# Fitting a helical minibinder to a Stenotrophomonas BLUF protein

This site on a BLUF domain-containing protein from Stenotrophomonas poses a problem of mixed chemistry. Valine, leucine and isoleucine side chains sit among charged residues and exposed backbone, so a binder must cover greasy surface while accommodating polar neighbors.

Target sequence: MPLRAVAYVSEATRNLPAERLQQLVADAMLFNASVDVTGVLLFDGTRFLQYIEGPEAGVSAAYTRILAAGSHSGLVELNRGRVGRRQFPHWRMHSVRVDELALGKIAISDWTGFVRSASALASGTSALDRLQSAAQSPPGPGEGRLLEQDEPVAR

Starting binder, 86 residues: HEERELRRQQRRLRRVARRILRRLRDRQQRRLFRLLVRVAIRNFTAEQLRELAEALERVVDDESLDSDELFRAVMAVFKRFIDAAN

Here is the predicted structure of the unmutated complex.
């Protein structure tokens, strides 16, 4: 089965409490598990940026749920299409708090074809390279995981 | 003194942003552009804002660009400045 992906940026609902955000992420993890979707969610205090990947039916169902969610508005789709392999195979929804500049840098990055840089020396220039770095780097002061149990799927 | 200069350059950037928004026809493009303007305003120094505003002014002053051409030129400017901010 070919894999599909979608990436978007959106504006979080004003005054979204941390508890509600944690519940949103936990609910997304449960739903994504039911449809074999993996992905990453970034939050900068005002905006979400999300990348999801999986089988077409699963990604379509997850994205429909995202589009209907009341936790955000003003969605801008950055790209959608095929991917050759999962980029985040171990997370049903890995969530990370980032600063506004980091999120903006990822949003403006090259999302064409959902590709990674071919060379380690050029690494960090594509959207997926930057997203991977944000997902795997330890959070700095004032940054952190959005959900305490945001651990990778075993294996 | 430097705070006054920062606010001055933020206002300049907002003025050029309004000019660009009046020419962008696509709702998604306008949303992404607004996002990037806010990132710049909240994270750039006065010097970076001045240079960004000047570059954007040169782009929007070109009346021959259609909406898609304008958007692509604006995004190229932002990419240059946001990448340099790190």
């Amino acid at each position: 089965m070919p894999l599909r992906a979608v990436a978007y940026v959106s504006e979080a609902t004003r005054n979204l409490p941390a508890e509600r955000l944690q519940q949103l992420v936990a609910d997304a993890m449960l739903f994504n598990a039911s449809v074999d979707v993996t992905g990453v969610l970034l939050f900068d205090g005002t905006r979400f940026l999300q990348y999801i990947e999986g089988p077409e039916a699963g990604v379509s169902a997850a994205y429909t749920r995202i589009l209907a969610a009341g936790s955000h508005s003003g969605l801008v789709e950055l790209n959608r299409g095929r991917v050759g392999r999962r980029q985040f195979p171990h997370w049903r929804m890995h969530s990370v708090r980032v600063d506004e500049l980091a999120l903006g840098k990822i949003a403006i990055s090259d999302w064409t074809g959902f590709v990674r840089s071919a060379s380690a020396l050029a690494s960090g220039t594509s959207a997926l390279d930057r997203l991977q770095s944000a997902a795997q780097s330890p959070p700095g002061p004032g940054e952190g995981r959005l959900l305490e149990q945001d651990e990778p799927v075993a294996r | 003194h430097e705070e006054r200069e920062l606010r001055r350059q933020q206002r300049r950037l907002r003025r050029v942003a309004r000019r660009i928004l009046r020419r962008l026809r696509d709702r998604q493009q306008r949303r992404l552009f607004r996002l990037l303007v806010r990132v710049a305003i909240r994270n750039f120094t006065a010097e970076q804002l001045r240079e960004l505003a000047e570059a954007l002014e040169r782009v929007v002053d070109d009346e021959s660009l259609d909406s898609d051409e304008l958007f692509r030129a604006v995004m190229a400017v932002f990419k240059r400045f946001i990448d340099a901010a790190n």

All structures here, and all verdicts on whether binding rises, falls or holds, are computed rather than measured.

The binder engages mainly through helices 2 and 4. Each variant is built from and compared with the template, meaning the best design so far.

## Leu36Trp

Leu36, in binder helix 2, rests against target Ile108. Tryptophan here is predicted to diminish binding. It still meets Ile108, and binder Leu32 settles onto target Val76, but binder Met75 loses its Ile108 contact. The bulky ring may disturb nearby packing.

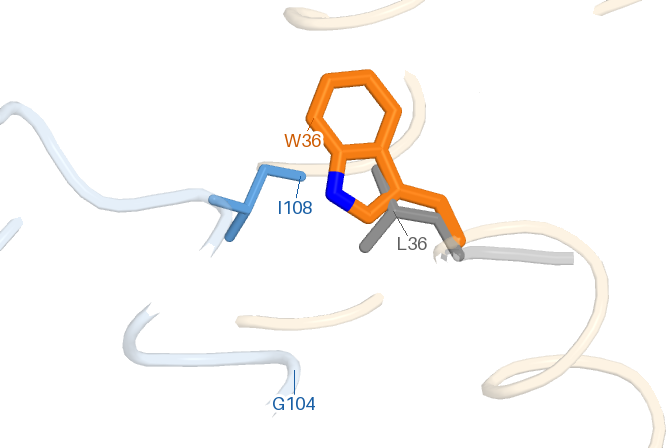
Leu36Trp near target Gly104 and Ile108, with the old side chain gray, the new one orange and target residues blue. The close-ups each come from a single predicted structure, whose polar contacts are dashed; the text goes by what most predictions agree on, which may be fewer bonds.

## Arg38His and Val39Ala

In helix 2, binder Arg38 sits near the similarly charged target Arg47, while binder Val39 contacts target Leu101. With both mutations, the modelled interaction gets weaker. His38 hydrogen bonds to Arg47, but Ala39 only grazes target Glu100 and Leu101. Lost hydrophobic contact may outweigh any relief of repulsion, though neither mutation is tested alone.

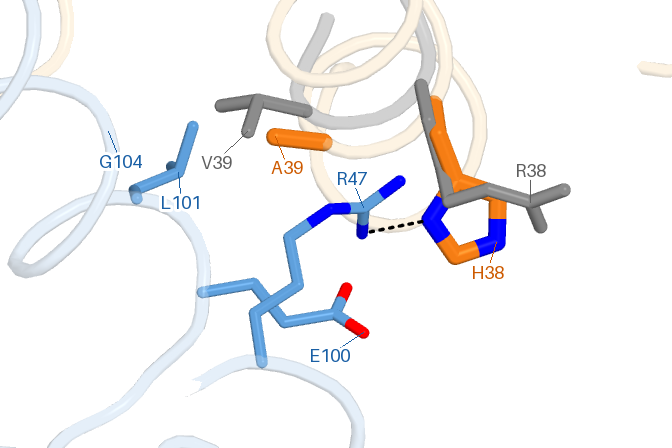
Arg38His and Val39Ala with target Arg47, Glu100, Leu101 and Gly104.

## Leu32Phe

Binder Leu32, in helix 2, lightly brushes target Val76 and Ala107. Phenylalanine is expected to enhance affinity, and this variant becomes the template. The ring lies against target Val76, Leu78, Ala107 and Ile108, although binder Met75 loses contact with Ile108. A broad nonpolar face probably fills the space between target strand and helix better.

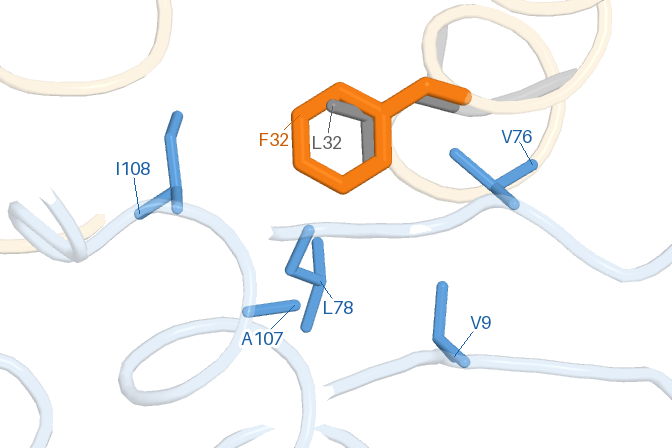
Leu32Phe among target Val9, Val76, Leu78, Ala107 and Ile108.

## Phe44Leu

Phe44, in a binder loop, skims target Leu101. With leucine, predicted binding is essentially unchanged, so the template keeps Phe44. Leu44 makes no lasting target contact. Binder Arg38 gains a salt bridge to target Glu100 and binder Asn43 meets Leu101, while binder Phe32 loses target Ile108. Position 44 seems peripheral.

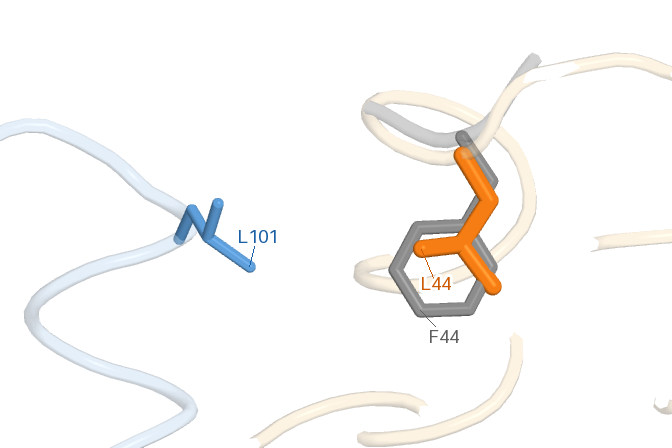
Phe44Leu beside target Leu101.

## Phe32Val and Ala85His

Binder Phe32 covers target Val76, Leu78, Ala107 and Ile108, and Ala85, in the binder's terminal loop, touches target Leu101. The double mutation is computed to be strongly unfavorable. No reliable bound arrangement emerges, so new contacts cannot be read. Valine may be too short, histidine may fit poorly, or both.

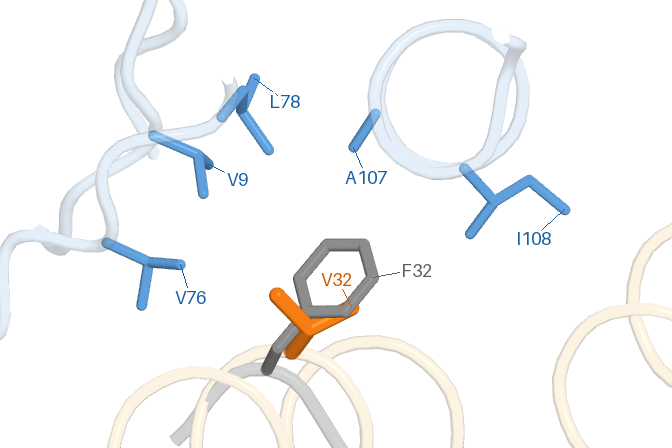
Phe32Val with target Val9, Val76, Leu78, Ala107 and Ile108.

## Arg42Lys

Arg42, in binder helix 2, lies against target Glu100 and forms a salt bridge with it. Lysine is expected to reduce affinity. Both interactions survive, so the local contacts don't explain the result.

Elsewhere, binder Arg31 loses its hydrogen bond to the target Leu75 backbone, and binder Phe32 loses target Val76. Those losses may outweigh new contacts from binder Gln28, Arg38 and Asn43 to target Val76, Glu100 and Leu101, respectively.

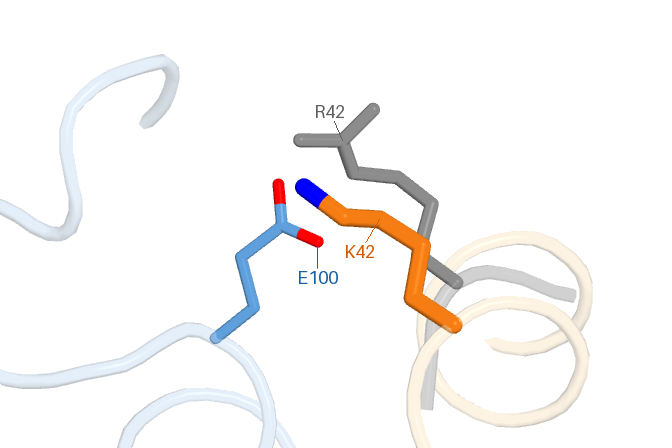
Arg42Lys beside target Glu100.

## Gln28Phe

Binder Gln28, in helix 2, hydrogen bonds to the backbone of target Leu75. Predicted binding is greatly reduced with phenylalanine, and the binder's placement becomes uncertain. The ring cannot supply that hydrogen bond and may also crowd the target backbone.

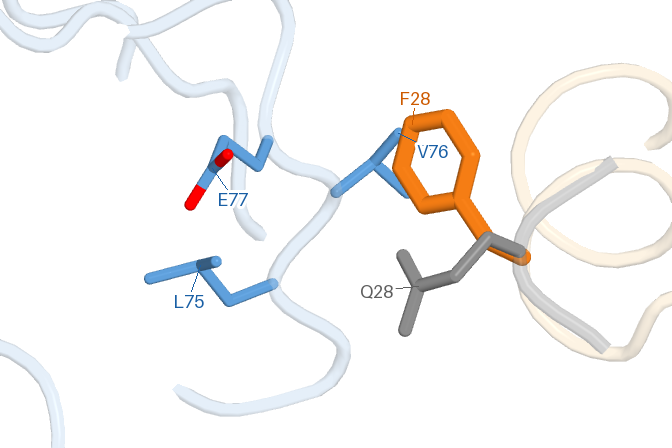
Gln28Phe laid onto the template's pose, near target Leu75, Val76 and Glu77.

## Phe32Val

This variant changes only binder Phe32, which spans target Val76, Leu78, Ala107 and Ile108. The modelled interaction gets much weaker, with no dependable docking geometry. Valine is therefore enough to cause a large predicted loss without Ala85His. It probably cannot reach across the patch, and its branched shape suits helices less well.

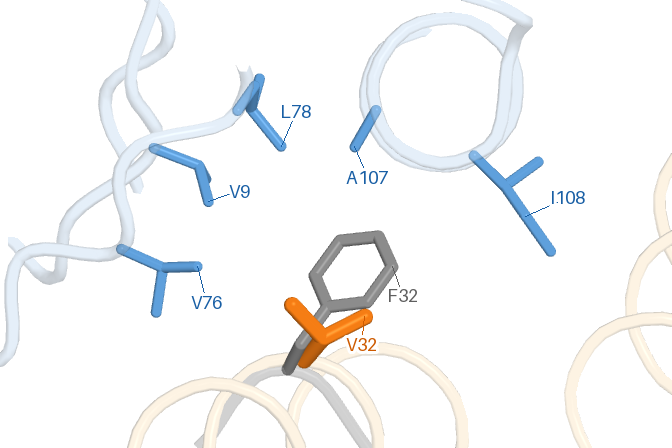
Phe32Val amid target Val9, Val76, Leu78, Ala107 and Ile108.

## Phe32Leu and Ala85Val

Binder Phe32, on that same hydrophobic patch, returns to leucine, while binder Ala85, against target Leu101, becomes valine. Together they are predicted to diminish binding. Val85 keeps the Leu101 contact, but Leu32 only brushes target Val76, Leu78 and Ala107. Binder Gln28 and Met75 pick up target Val76 and Ile108, respectively. Given the earlier Leu32Phe result, losing the ring is the likelier cause.

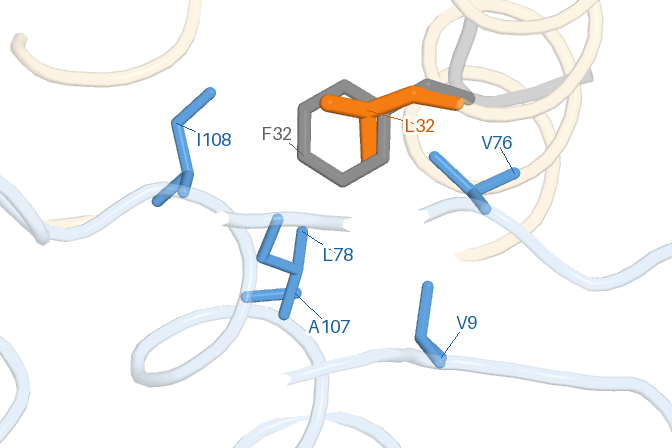
Phe32Leu facing target Val9, Val76, Leu78, Ala107 and Ile108.

## Leu35Lys and Phe44Met

Leu35, in binder helix 2, nestles against target Val9 and Arg47, while binder Phe44 grazes target Leu101. These mutations are expected to reduce affinity sharply, and no trustworthy complex is obtained. I suspect the lysine, which would put positive charge beside both a nonpolar valine and an arginine, but its effect is not isolated.

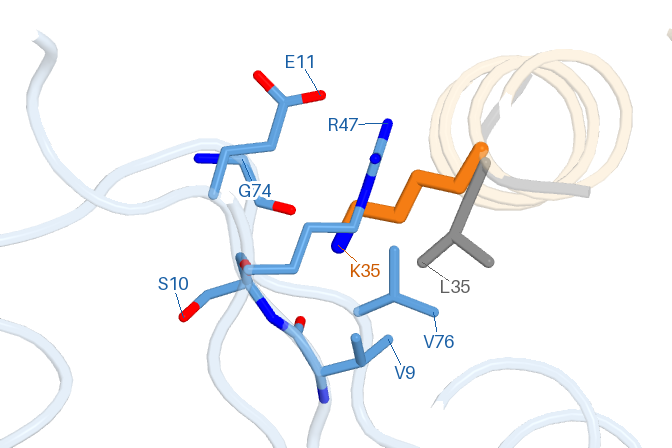
Leu35Lys laid onto the template's pose, with target Val9, Ser10, Glu11, Arg47, Gly74 and Val76.

## Leu35Met and Arg38Glu

Binder Leu35 contacts target Val9 and Arg47, and binder Arg38 lies against that same arginine. Predicted binding is improved, and both mutations enter the template. Met35 preserves leucine's contacts, while Glu38 makes only slight contact with Arg47, without a salt bridge. Relief of charge repulsion is a plausible reason, though flexible methionine may also fit better.

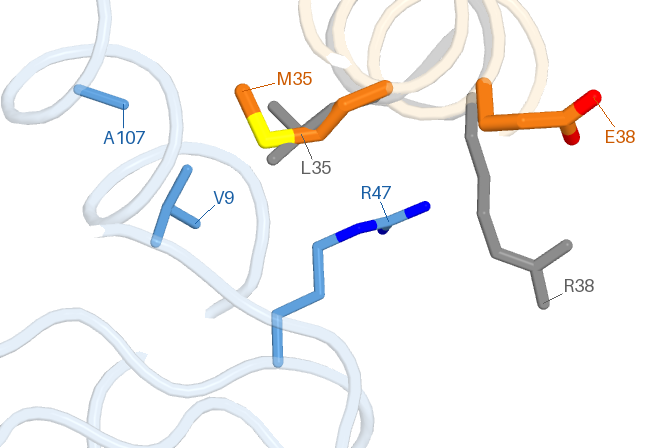
Leu35Met and Arg38Glu with target Val9, Arg47 and Ala107.

## Asp83Glu

Asp83, in binder helix 4, forms a salt bridge with target Arg130. Glutamate is computed to be roughly neutral, so aspartate stays. The bridge persists, suggesting that this pairing tolerates either length of acid.

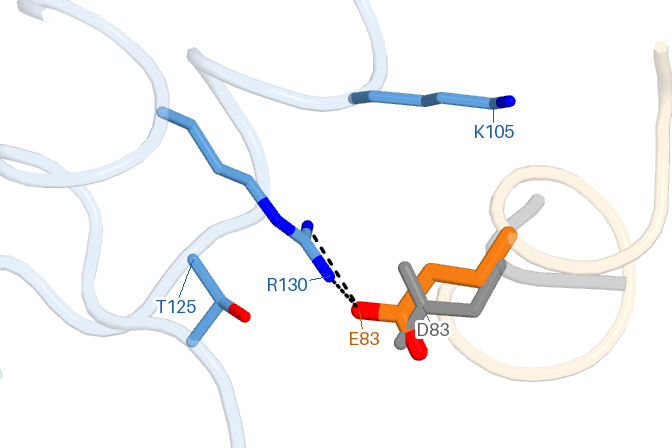
Asp83Glu near target Lys105, Thr125 and Arg130.

## Arg42Leu

Binder Arg42 pairs with target Glu100 through both packing and charge. Leucine is predicted to diminish binding greatly. It scarcely reaches Glu100, although binder Glu38 now bridges to target Arg47 and binder Asn43 contacts target Leu101. Since lysine also falls short, arginine's reach and forked head group probably matter alongside its charge.

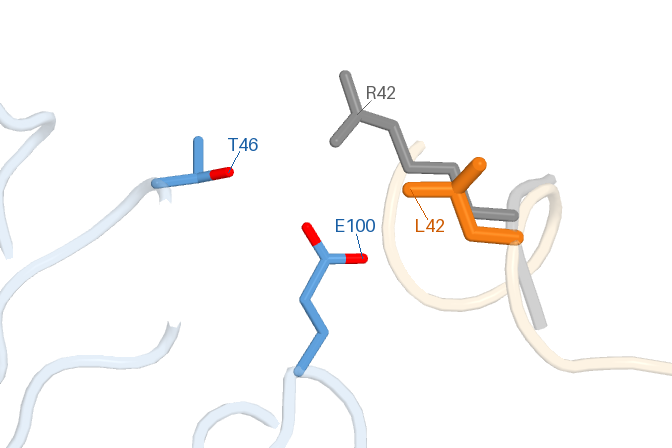
Arg42Leu with target Thr46 and Glu100.

## Phe78Leu

Phe78, in binder helix 4, makes glancing contact with target Ile108. With leucine, the modelled interaction gets stronger, and the mutation joins the template. Leu78 touches Ile108 just as lightly, so the contacts leave this gain unexplained.

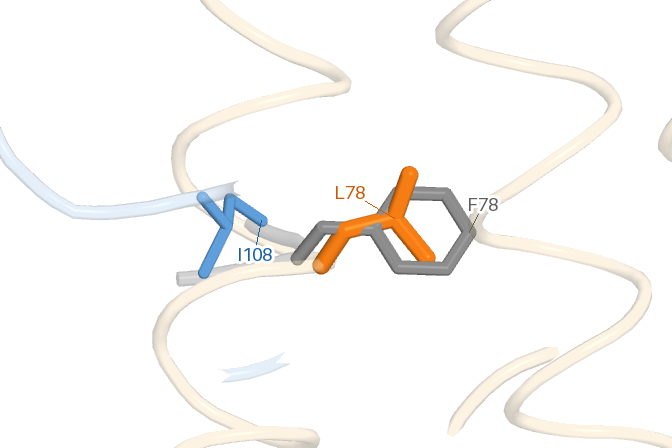
Phe78Leu beside target Ile108.

## Phe32Tyr and Phe44Tyr

Binder Phe32 now covers target Val9, Val76, Leu78 and Ala107, and binder Phe44 skims target Leu101. Adding a hydroxyl to each is computed to be highly unfavorable. Tyr32 hydrogen bonds to the Ala107 backbone and keeps its other packing, but loses Val9. Tyr44 still only skims Leu101. Burying a polar group at position 32 may cost more than the hydrogen bond returns, though Tyr44 could contribute.

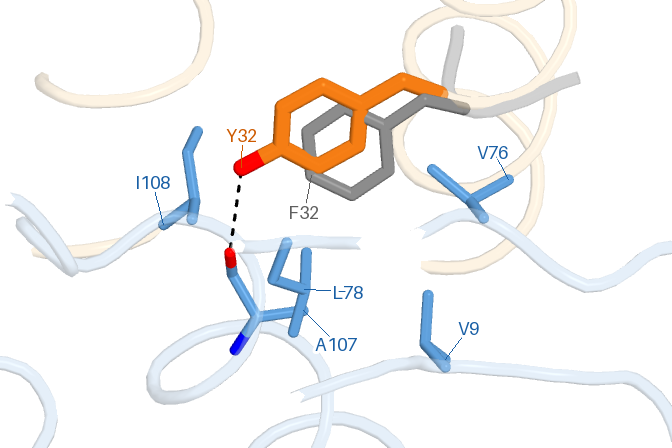
Phe32Tyr among target Val9, Val76, Leu78, Ala107 and Ile108.

## What this target wants from a binder

The best design of the series carries Leu32Phe, Leu35Met, Arg38Glu and Phe78Leu. Its predicted binding is greatly improved over the start, and its interface is modelled with confidence.

Final sequence: HEERELRRQQRRLRRVARRILRRLRDRQQRRFFRMLVEVAIRNFTAEQLRELAEALERVVDDESLDSDELFRAVMAVLKRFIDAAN

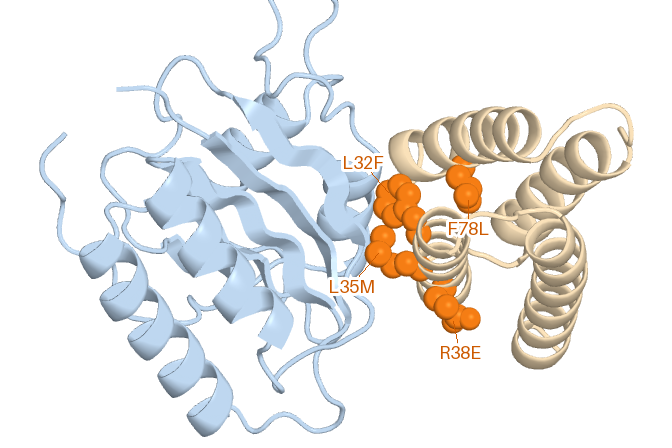
The whole final complex, with the target pale blue, the binder pale orange and side chains that differ from the start as orange spheres.

On binder helix 2, the predictions favor phenylalanine at 32, over target Val9, Val76, Leu78 and Ala107, and arginine at 42, paired with target Glu100. They also favor Met35 together with Glu38 near target Arg47. Binder Leu36 and Val39 supply nonpolar cover for target Ile108 and Leu101, while binder Arg31 and Asn43 hydrogen bond to the target's Leu75 backbone and Glu100, respectively.

On helix 4, they prefer leucine to phenylalanine at 78 and accept either acid at 83, opposite target Arg130. Binder Lys79 and Ile82 cover target Ile108, and nearby binder Ala85 meets target Leu101.

The predictions argue against smaller side chains at binder position 32, lysine or leucine at 42, tryptophan at 36 and phenylalanine at 28. Tyrosine at 32, lysine at 35 and alanine at 39 also look risky, though each appears only alongside another mutation.